# Fitting a helical minibinder to a zinc ribbon protein

A surface that mixes methionines and aromatic rings with charged side chains poses a double problem: a binder has to cover greasy patches without stranding polar groups away from water. The target here is a putative zinc ribbon domain-containing protein from Eubacteriales, and its partner is a 94-residue minibinder. Structures and binding outcomes alike are predictions, with no measured affinities behind them.

Target sequence: MDMMEMKDMKICQSCGMPMKEDQFGTNADGSKNDTYCCYCYKDGEFAQNCTMEEMADFCAPFEVEGGRSKTVEEAKEGLMTYFSTLLRWKEK

Starting binder: NPINWIKMYINRLAYDLFLAALNPGSEESRRRIERLMRALVRRLRALAKRVSSRRARRKLKRIIRRLKELIRDKDYSQEAIFEVVEEIYEVLRQ

Folding the sequences together gives this model.
């Protein structure tokens, strides 16, 4: 187990996912981007053109499944608050 | 792209499982660990249906079997969980 990698993981500023270096996104010039993960950000562009609310709607059922929330409504409320602190979504 | 969304959620669940295993002593922590492992089984199965790589699919099935064994045996030890979390991160890299 590489505990040092797990303790130093960056958090994707679009979806909230923790990322290891091999999960970083890519800039337009092909270099690694350590702000957004490779599932959200490729070649300098976001892979999903969605609103913060749409992202929260997609993730909410998974929060219930994972046990962080009891209901989808509770999960969405928590996700909207959390996502609003992330760089992609803040200052809207 | 449903594969990317499934991978994103698997990664989040695996990280949550890692964090839960750092302090495994309470009944609440053990219940959370089991819930996370059951969620991972469901999402890893969904990924296994969608990957084209035979090698990746075999790794996913092996991880699923391991998680089910831990749940059955109530083995929530830090060592066992850290090992399976590392395997999950490896398979997400393809």
């Amino acid at each position: 187990m590489d505990m040092m990698e797990m303790k130093d993981m960056k958090i994707c500023q679009s979806c909230g996912m923790p990322m290891k270096e091999d999960q970083f996104g890519t800039n337009a010039d092909g270099s690694k981007n350590d702000t957004y993960c490779c599932y959200c950000y490729k070649d300098g562009e976001f892979a999903q053109n969605c609103t913060m609310e749409e992202m929260a709607d997609f993730c909410a059922p998974f929060e219930v499944e994972g046990g962080r929330s009891k209901t989808v409504e509770e999960a969405k409320e928590g996700l909207m608050t959390y996502f609003s602190t992330l760089l992609r979504w803040k200052e809207k | 792209n449903p594969i990317n969304w499934i991978k994103m959620y698997i990664n989040r669940l695996a990280y949550d499982l890692f964090l839960a295993a750092l302090n495994p002593g309470s009944e609440e922590s053990r219940r959370r660990i089991e819930r996370l492992m059951r969620a991972l089984v469901r999402r890893l199965r969904a990924l296994a249906k969608r990957v084209s790589s035979r090698r990746a699919r075999r790794k996913l099935k092996r991880i699923i079997r391991r998680l089910k064994e831990l749940i059955r045996d109530k083995d929530y030890s830090q060592e066992a969980i850290f090992e399976v979390v590392e395997e999950i991160y490896e398979v997400l890299r393809q």

The starting binder has no reliably modelled position on the target. Each variant adds binder mutations to the parent sequence, meaning the best design so far.

## Tyr9Leu + Arg93Lys

Tyr9Leu + Arg93Lys is predicted to bind worse and is dropped. Helix 1 loses an aromatic ring and helix 4 trades one cation for another, but neither design docks convincingly, so contacts cannot explain the loss.

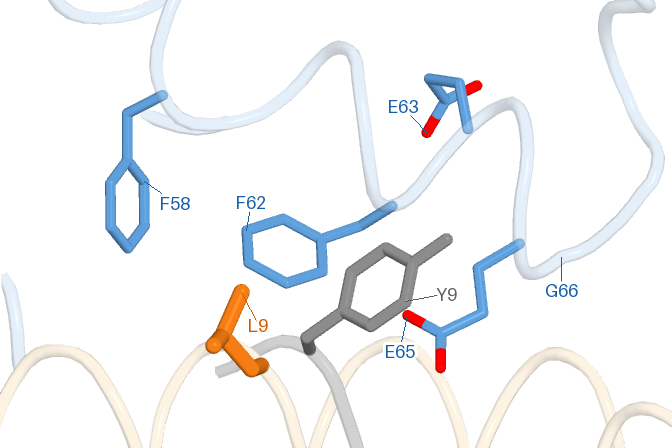
Tyr9Leu near target Phe58, Phe62 and Glu65, with the old side chain gray, the new one orange and target residues blue. Each close-up shows one of several predicted models, with close polar atoms joined by dashes; the discussion ignores those that don't recur across predictions.

## Ala39Tyr + Phe82Ile

Ala39Tyr + Phe82Ile leaves predicted binding about the same, so the parent sequence stands. Adding a ring to helix 2 and removing one from helix 4 still yields no dependable binding geometry.

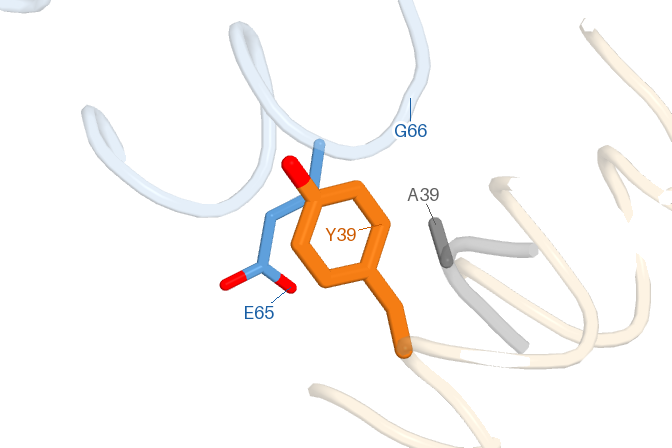
Ala39Tyr with target Glu65 and Gly66.

## Tyr89Glu

Tyr89Glu is predicted to strengthen binding and is kept. The binder now takes a well-defined position, with the new carboxylate on helix 4 forming a salt bridge to target Lys20. That charge pair plausibly helps to settle its orientation.

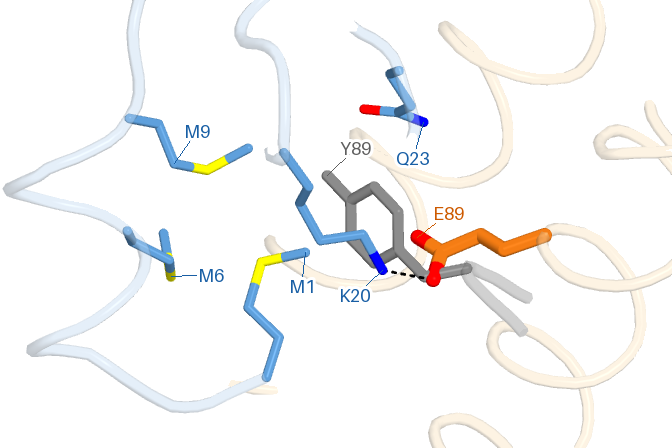
Tyr89Glu with target Met6, Lys20 and Gln23.

## Trp5Tyr

Trp5Tyr is predicted to bind about as well as the parent sequence and is not adopted. On helix 1, tryptophan lies against target Gln48, Met55 and Phe58. Tyrosine gives up Met55 but holds the other two, so a smaller aromatic seems adequate.

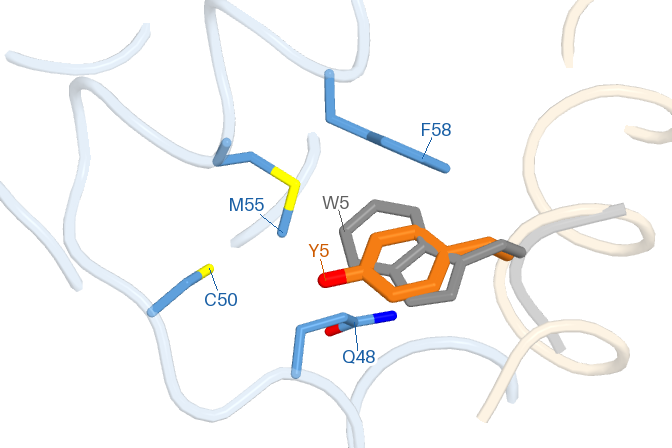
Trp5Tyr among target Gln48, Cys50, Met55 and Phe58.

## Lys7Asp + Asn11Leu

Lys7Asp + Asn11Leu is predicted to destabilize the complex severely and is discarded. Both original helix 1 residues rest on target Tyr39, and binder Asn11 hydrogen-bonds to target Gln23. The variant no longer docks reliably. Leucine's side chain cannot make that bond, but the charge reversal at position 7 could equally be responsible.

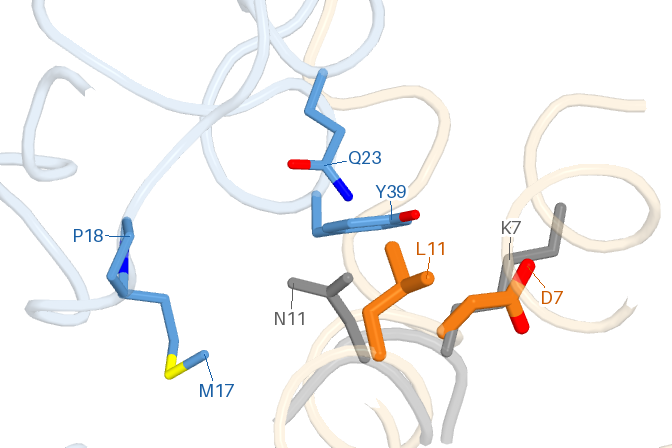
Lys7Asp + Asn11Leu laid onto the earlier design's pose, near target Gln23 and Tyr39.

## Leu22Val

With Leu22Val, predicted binding is essentially unchanged, and leucine stays. Either side chain reaches target Met3 from helix 1, suggesting that this hydrophobic contact can spare a carbon.

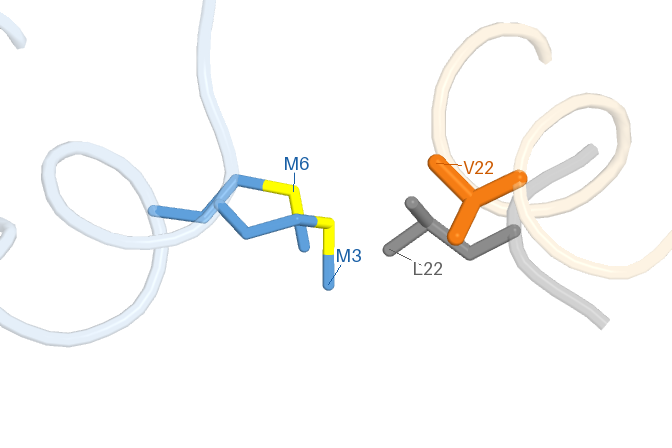
Leu22Val beside target Met3 and Met6.

## Asn4Ser

Asn4Ser is predicted to bind better and joins the parent sequence. Near the start of helix 1, asparagine only grazes target Tyr39 and Ala47, whereas serine hydrogen-bonds to target Gln48. The shorter side chain probably sets its polar group at a more useful distance.

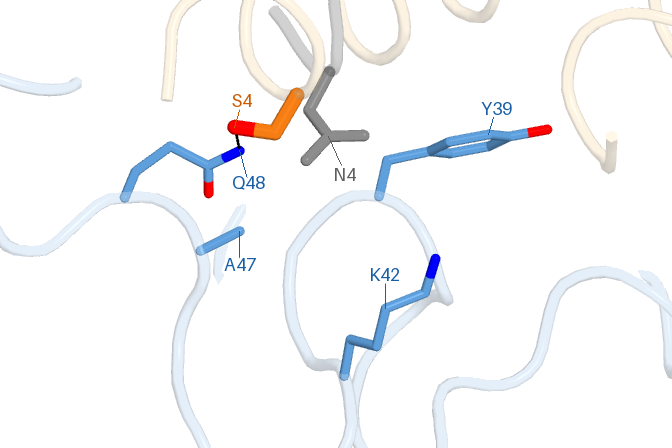
Asn4Ser with target Tyr39, Ala47 and Gln48.

## Tyr9Glu + Tyr15Phe + Ala39Val

Tyr9Glu + Tyr15Phe + Ala39Val is predicted to stabilize the complex, and all three carry forward. Binder Glu9 lies against target Phe58 as well as Phe62, but replaces a hydrogen bond to target Glu65 with a close approach of like charges. Binder Phe15 keeps target Met17 and Pro18, and binder Val39 keeps target Glu65. Better nonpolar packing may outweigh the repulsion, though no single mutation can take the credit.

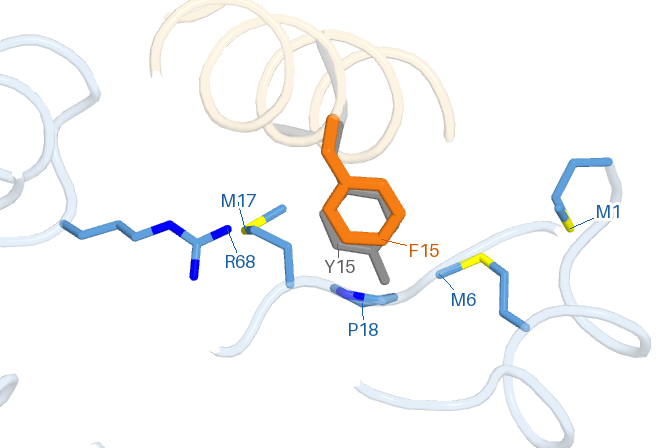
Tyr15Phe with target Met6, Met17 and Pro18.

## Phe18Ile

Phe18Ile makes little difference to predicted binding and is left behind. The helix 1 ring covers target Met1 and Met6, while isoleucine merely brushes Met1. That coverage apparently contributes little.

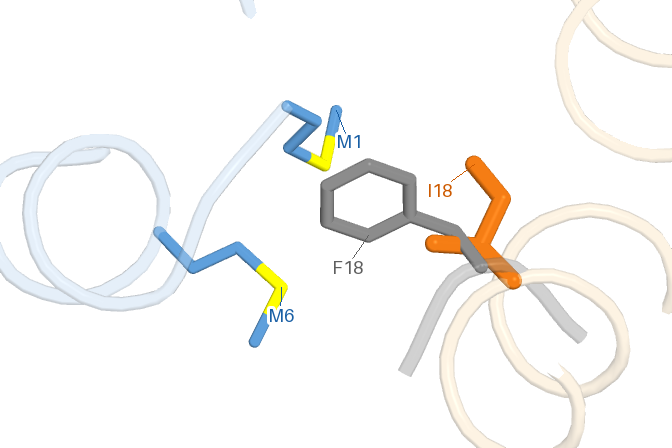
Phe18Ile beside target Met1 and Met6.

## Asp16Tyr + Arg93Leu

Asp16Tyr + Arg93Leu is predicted to bind far better and becomes the parent sequence. On helix 1, position 16 exchanges a salt bridge with target Arg68 for packing against Arg68 and Glu63, plus a hydrogen bond to the latter. On helix 4, position 93 gives up its salt bridge to target Asp22 and lies against Asp22 and Gln23.

Exposed salt bridges often earn little because water competes for both partners, so covering surface may pay better here. The two mutations' shares remain unresolved.

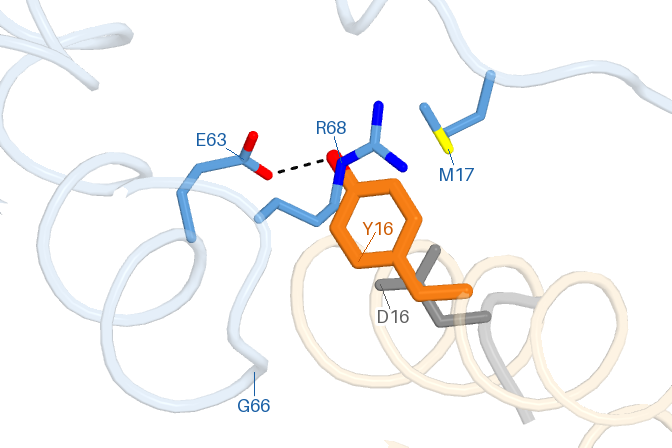
Asp16Tyr with target Glu63, Gly66 and Arg68.

## Glu9Tyr + Phe15Tyr

Glu9Tyr + Phe15Tyr is predicted to weaken binding and is set aside. Binder position 9 still meets target Phe58 and Phe62, but position 15 loses target Met6, and binder Arg43 loses target Phe62. Either crowding at 9 or the added hydroxyl at 15 could be the cause.

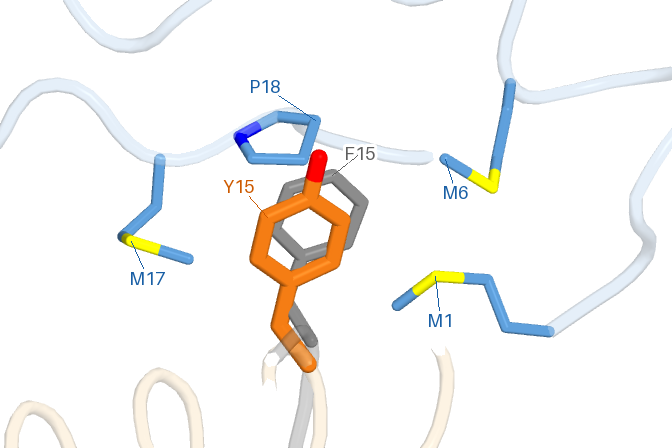
Phe15Tyr with target Met1, Met6, Met17 and Pro18.

## Asn11Lys + Leu93Met

Asn11Lys + Leu93Met is predicted to bind much worse, and neither is kept. Lysine preserves the hydrogen bond to target Gln23 and the contact with target Tyr39, while methionine shifts from target Asp22 toward Cys38. Elsewhere, binder Met8 loses target Cys40, and binder Arg35 loses hydrogen bonds to the target backbone at Val64 and Glu65. The interface may have shifted, but the local contacts hardly explain so large a drop.

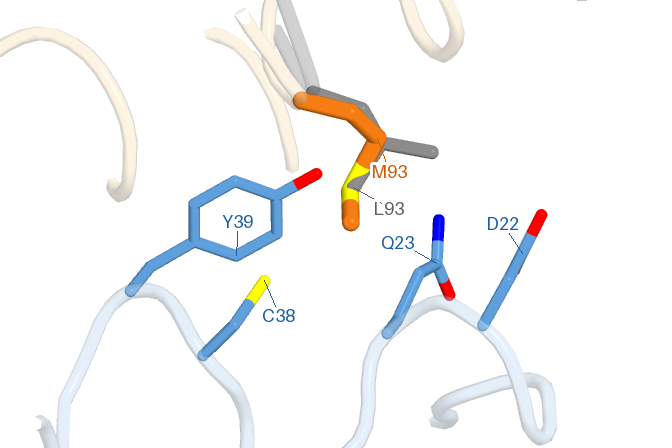
Leu93Met with target Asp22, Gln23, Cys38 and Tyr39.

## Glu9Gly + Arg43Gln

Glu9Gly + Arg43Gln is predicted to strengthen binding, and both are retained. Glycine scarcely reaches target Phe58 and Phe62, while glutamine on helix 2 maintains contact with Phe62. Binder Arg12 and Leu13 now also close on that ring, although binder Arg35 loses its bonds to the target backbone. Glycine usually costs helix stability, but here it may make room for its neighbours to pack.

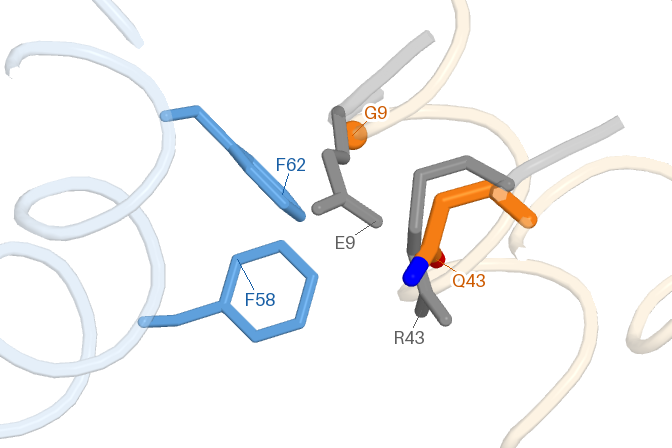
Glu9Gly + Arg43Gln with target Phe58 and Phe62.

## Trp5Phe + Arg32Pro + Gln43Leu

Trp5Phe + Arg32Pro + Gln43Leu is predicted to destabilize the complex and is dropped. Phenylalanine loses target Met55, and leucine keeps target Phe62. Binder Arg32 lies along target Gly66 and Gly67, hydrogen-bonding to the Gly66 backbone, whereas proline only skims target Glu65. Since it can also distort helix 2, proline is a reasonable suspect, though untested alone.

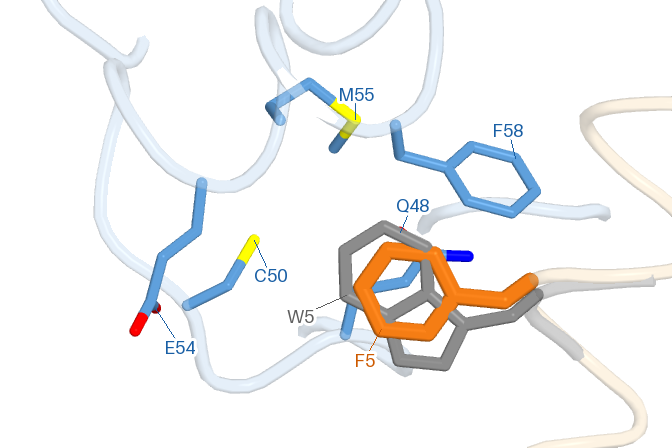
Trp5Phe among target Gln48, Cys50, Met55 and Phe58.

## Phe15Tyr

Phe15Tyr alone is predicted to leave binding about level, so phenylalanine remains. The ring again loses target Met6 while holding Met17 and Pro18. This points toward Glu9Tyr as the liability in the earlier pair, although the parent sequence has since changed.

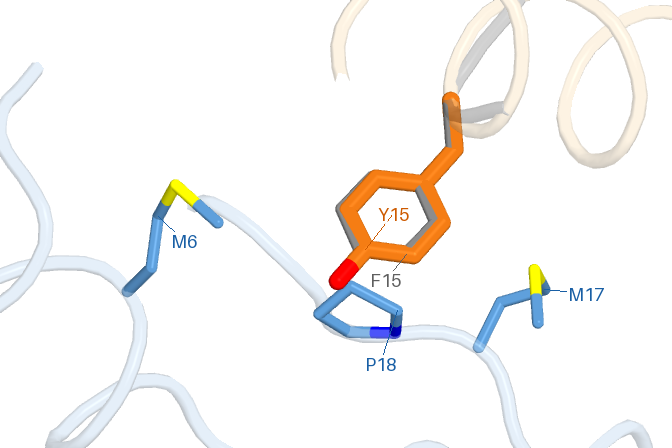
Phe15Tyr beside target Met6, Met17 and Pro18.

## Met8Leu + Leu93His

Met8Leu + Leu93His has no clear effect on predicted binding and is not taken forward. Leucine on helix 1 retains target Cys15, Met55 and Phe58 but loses Cys40, so it seems a fair hydrophobic substitute. Histidine replaces packing against target Asp22 with a hydrogen bond to its backbone.

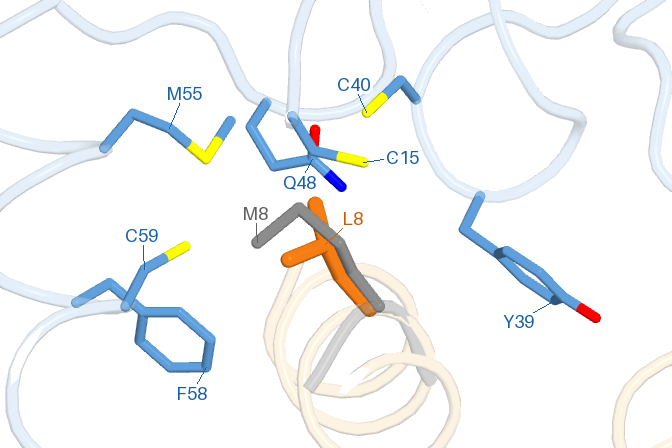
Met8Leu among target Cys15, Cys40, Met55 and Phe58.

## Met8Arg + Leu19Ala + Leu36Val

Met8Arg + Leu19Ala + Leu36Val is predicted to weaken binding sharply and is discarded. Arginine hydrogen-bonds to target Gln48 but loses Phe58 and brings a charge among target Cys15, Cys40 and Met55. Alanine lets go of target Met6, valine loosens the contact with target Glu65, and binder Ser4 loses hydrogen bonds to target Ala47 and Gln48. Charge in a nonpolar pocket is probably costly, though the trimmed side chains may contribute.

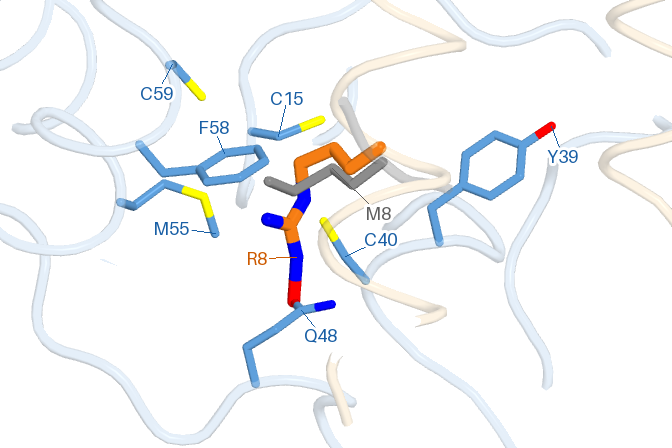
Met8Arg among target Cys15, Cys40, Gln48 and Met55.

## Arg35Tyr + Leu36Phe + Val39Ala

Arg35Tyr + Leu36Phe + Val39Ala is predicted to bind worse, leaving the parent sequence in place. All three original helix 2 residues touch target Glu65. Tyrosine keeps the contact without the salt bridge, phenylalanine moves to target Gly66, and alanine makes no lasting contact. The loss may reflect this combined retreat from the glutamate.

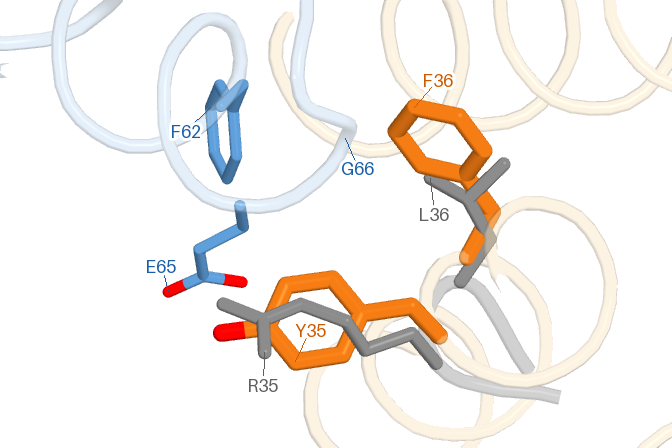
Arg35Tyr + Leu36Phe with target Phe62, Glu65 and Gly66.

## Val39Leu

Val39Leu is predicted to bind much as before, and valine is retained. Leucine reaches target Phe62 in addition to Glu65, but the extra contact brings no evident benefit.

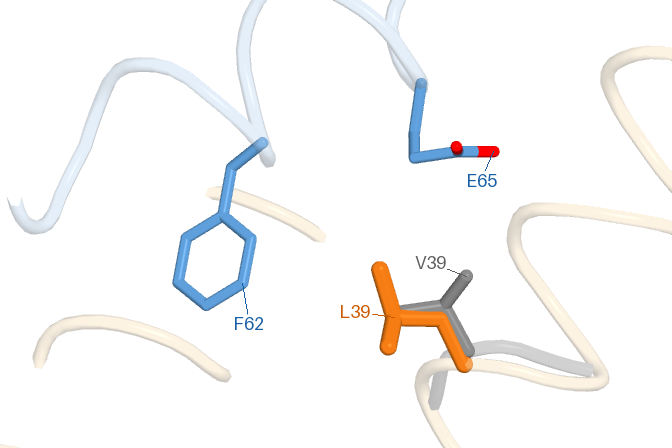
Val39Leu beside target Phe62 and Glu65.

## What this target wants

The best design carries Asn4Ser + Tyr9Gly + Tyr15Phe + Asp16Tyr + Ala39Val + Arg43Gln + Tyr89Glu + Arg93Leu and is predicted to bind far better than the start, with a confidently modelled interface.

Final binder: NPISWIKMGINRLAFYLFLAALNPGSEESRRRIERLMRVLVRQLRALAKRVSSRRARRKLKRIIRRLKELIRDKDYSQEAIFEVVEEIEEVLLQ

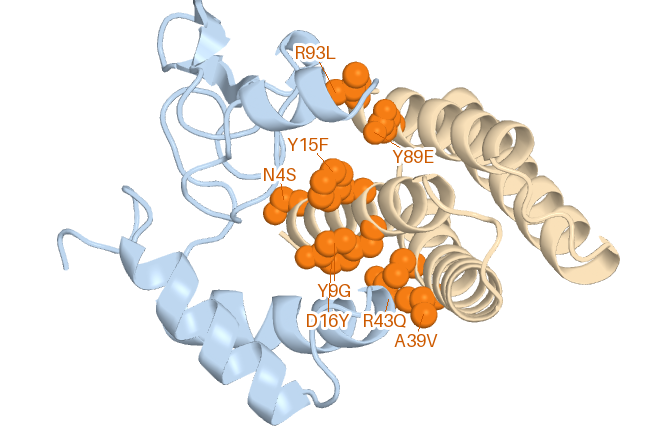
The final complex, with the target pale blue, the binder pale orange and side chains that differ from the start as orange spheres.

The predictions favor an interface carried by binder helix 1. It offers a small hydrogen-bonding residue at 4 for target Ala47 and Gln48, an aromatic at 5 and a hydrophobic chain at 8 for target Met55 and Phe58, and asparagine at 11 for target Gln23. Little bulk at 9 appears to suit target Phe62. An aromatic at 15 covers target Met17 and Pro18, while binder Arg12 and Tyr16 engage target Glu63.

Around that core, the favored design meets target Gly66 and Glu65 with arginines at 32 and 35, pairs glutamate at 89 with target Lys20, and rests leucine at 93 on target Asp22. Binder positions 18, 22 and 39 tolerate modest hydrophobic swaps. The predictions argue against charge at 8, a large ring at 9, replacing Asn11, proline at 32 and stripping the contacts around target Glu65, though each warning rests on mutations made in combination.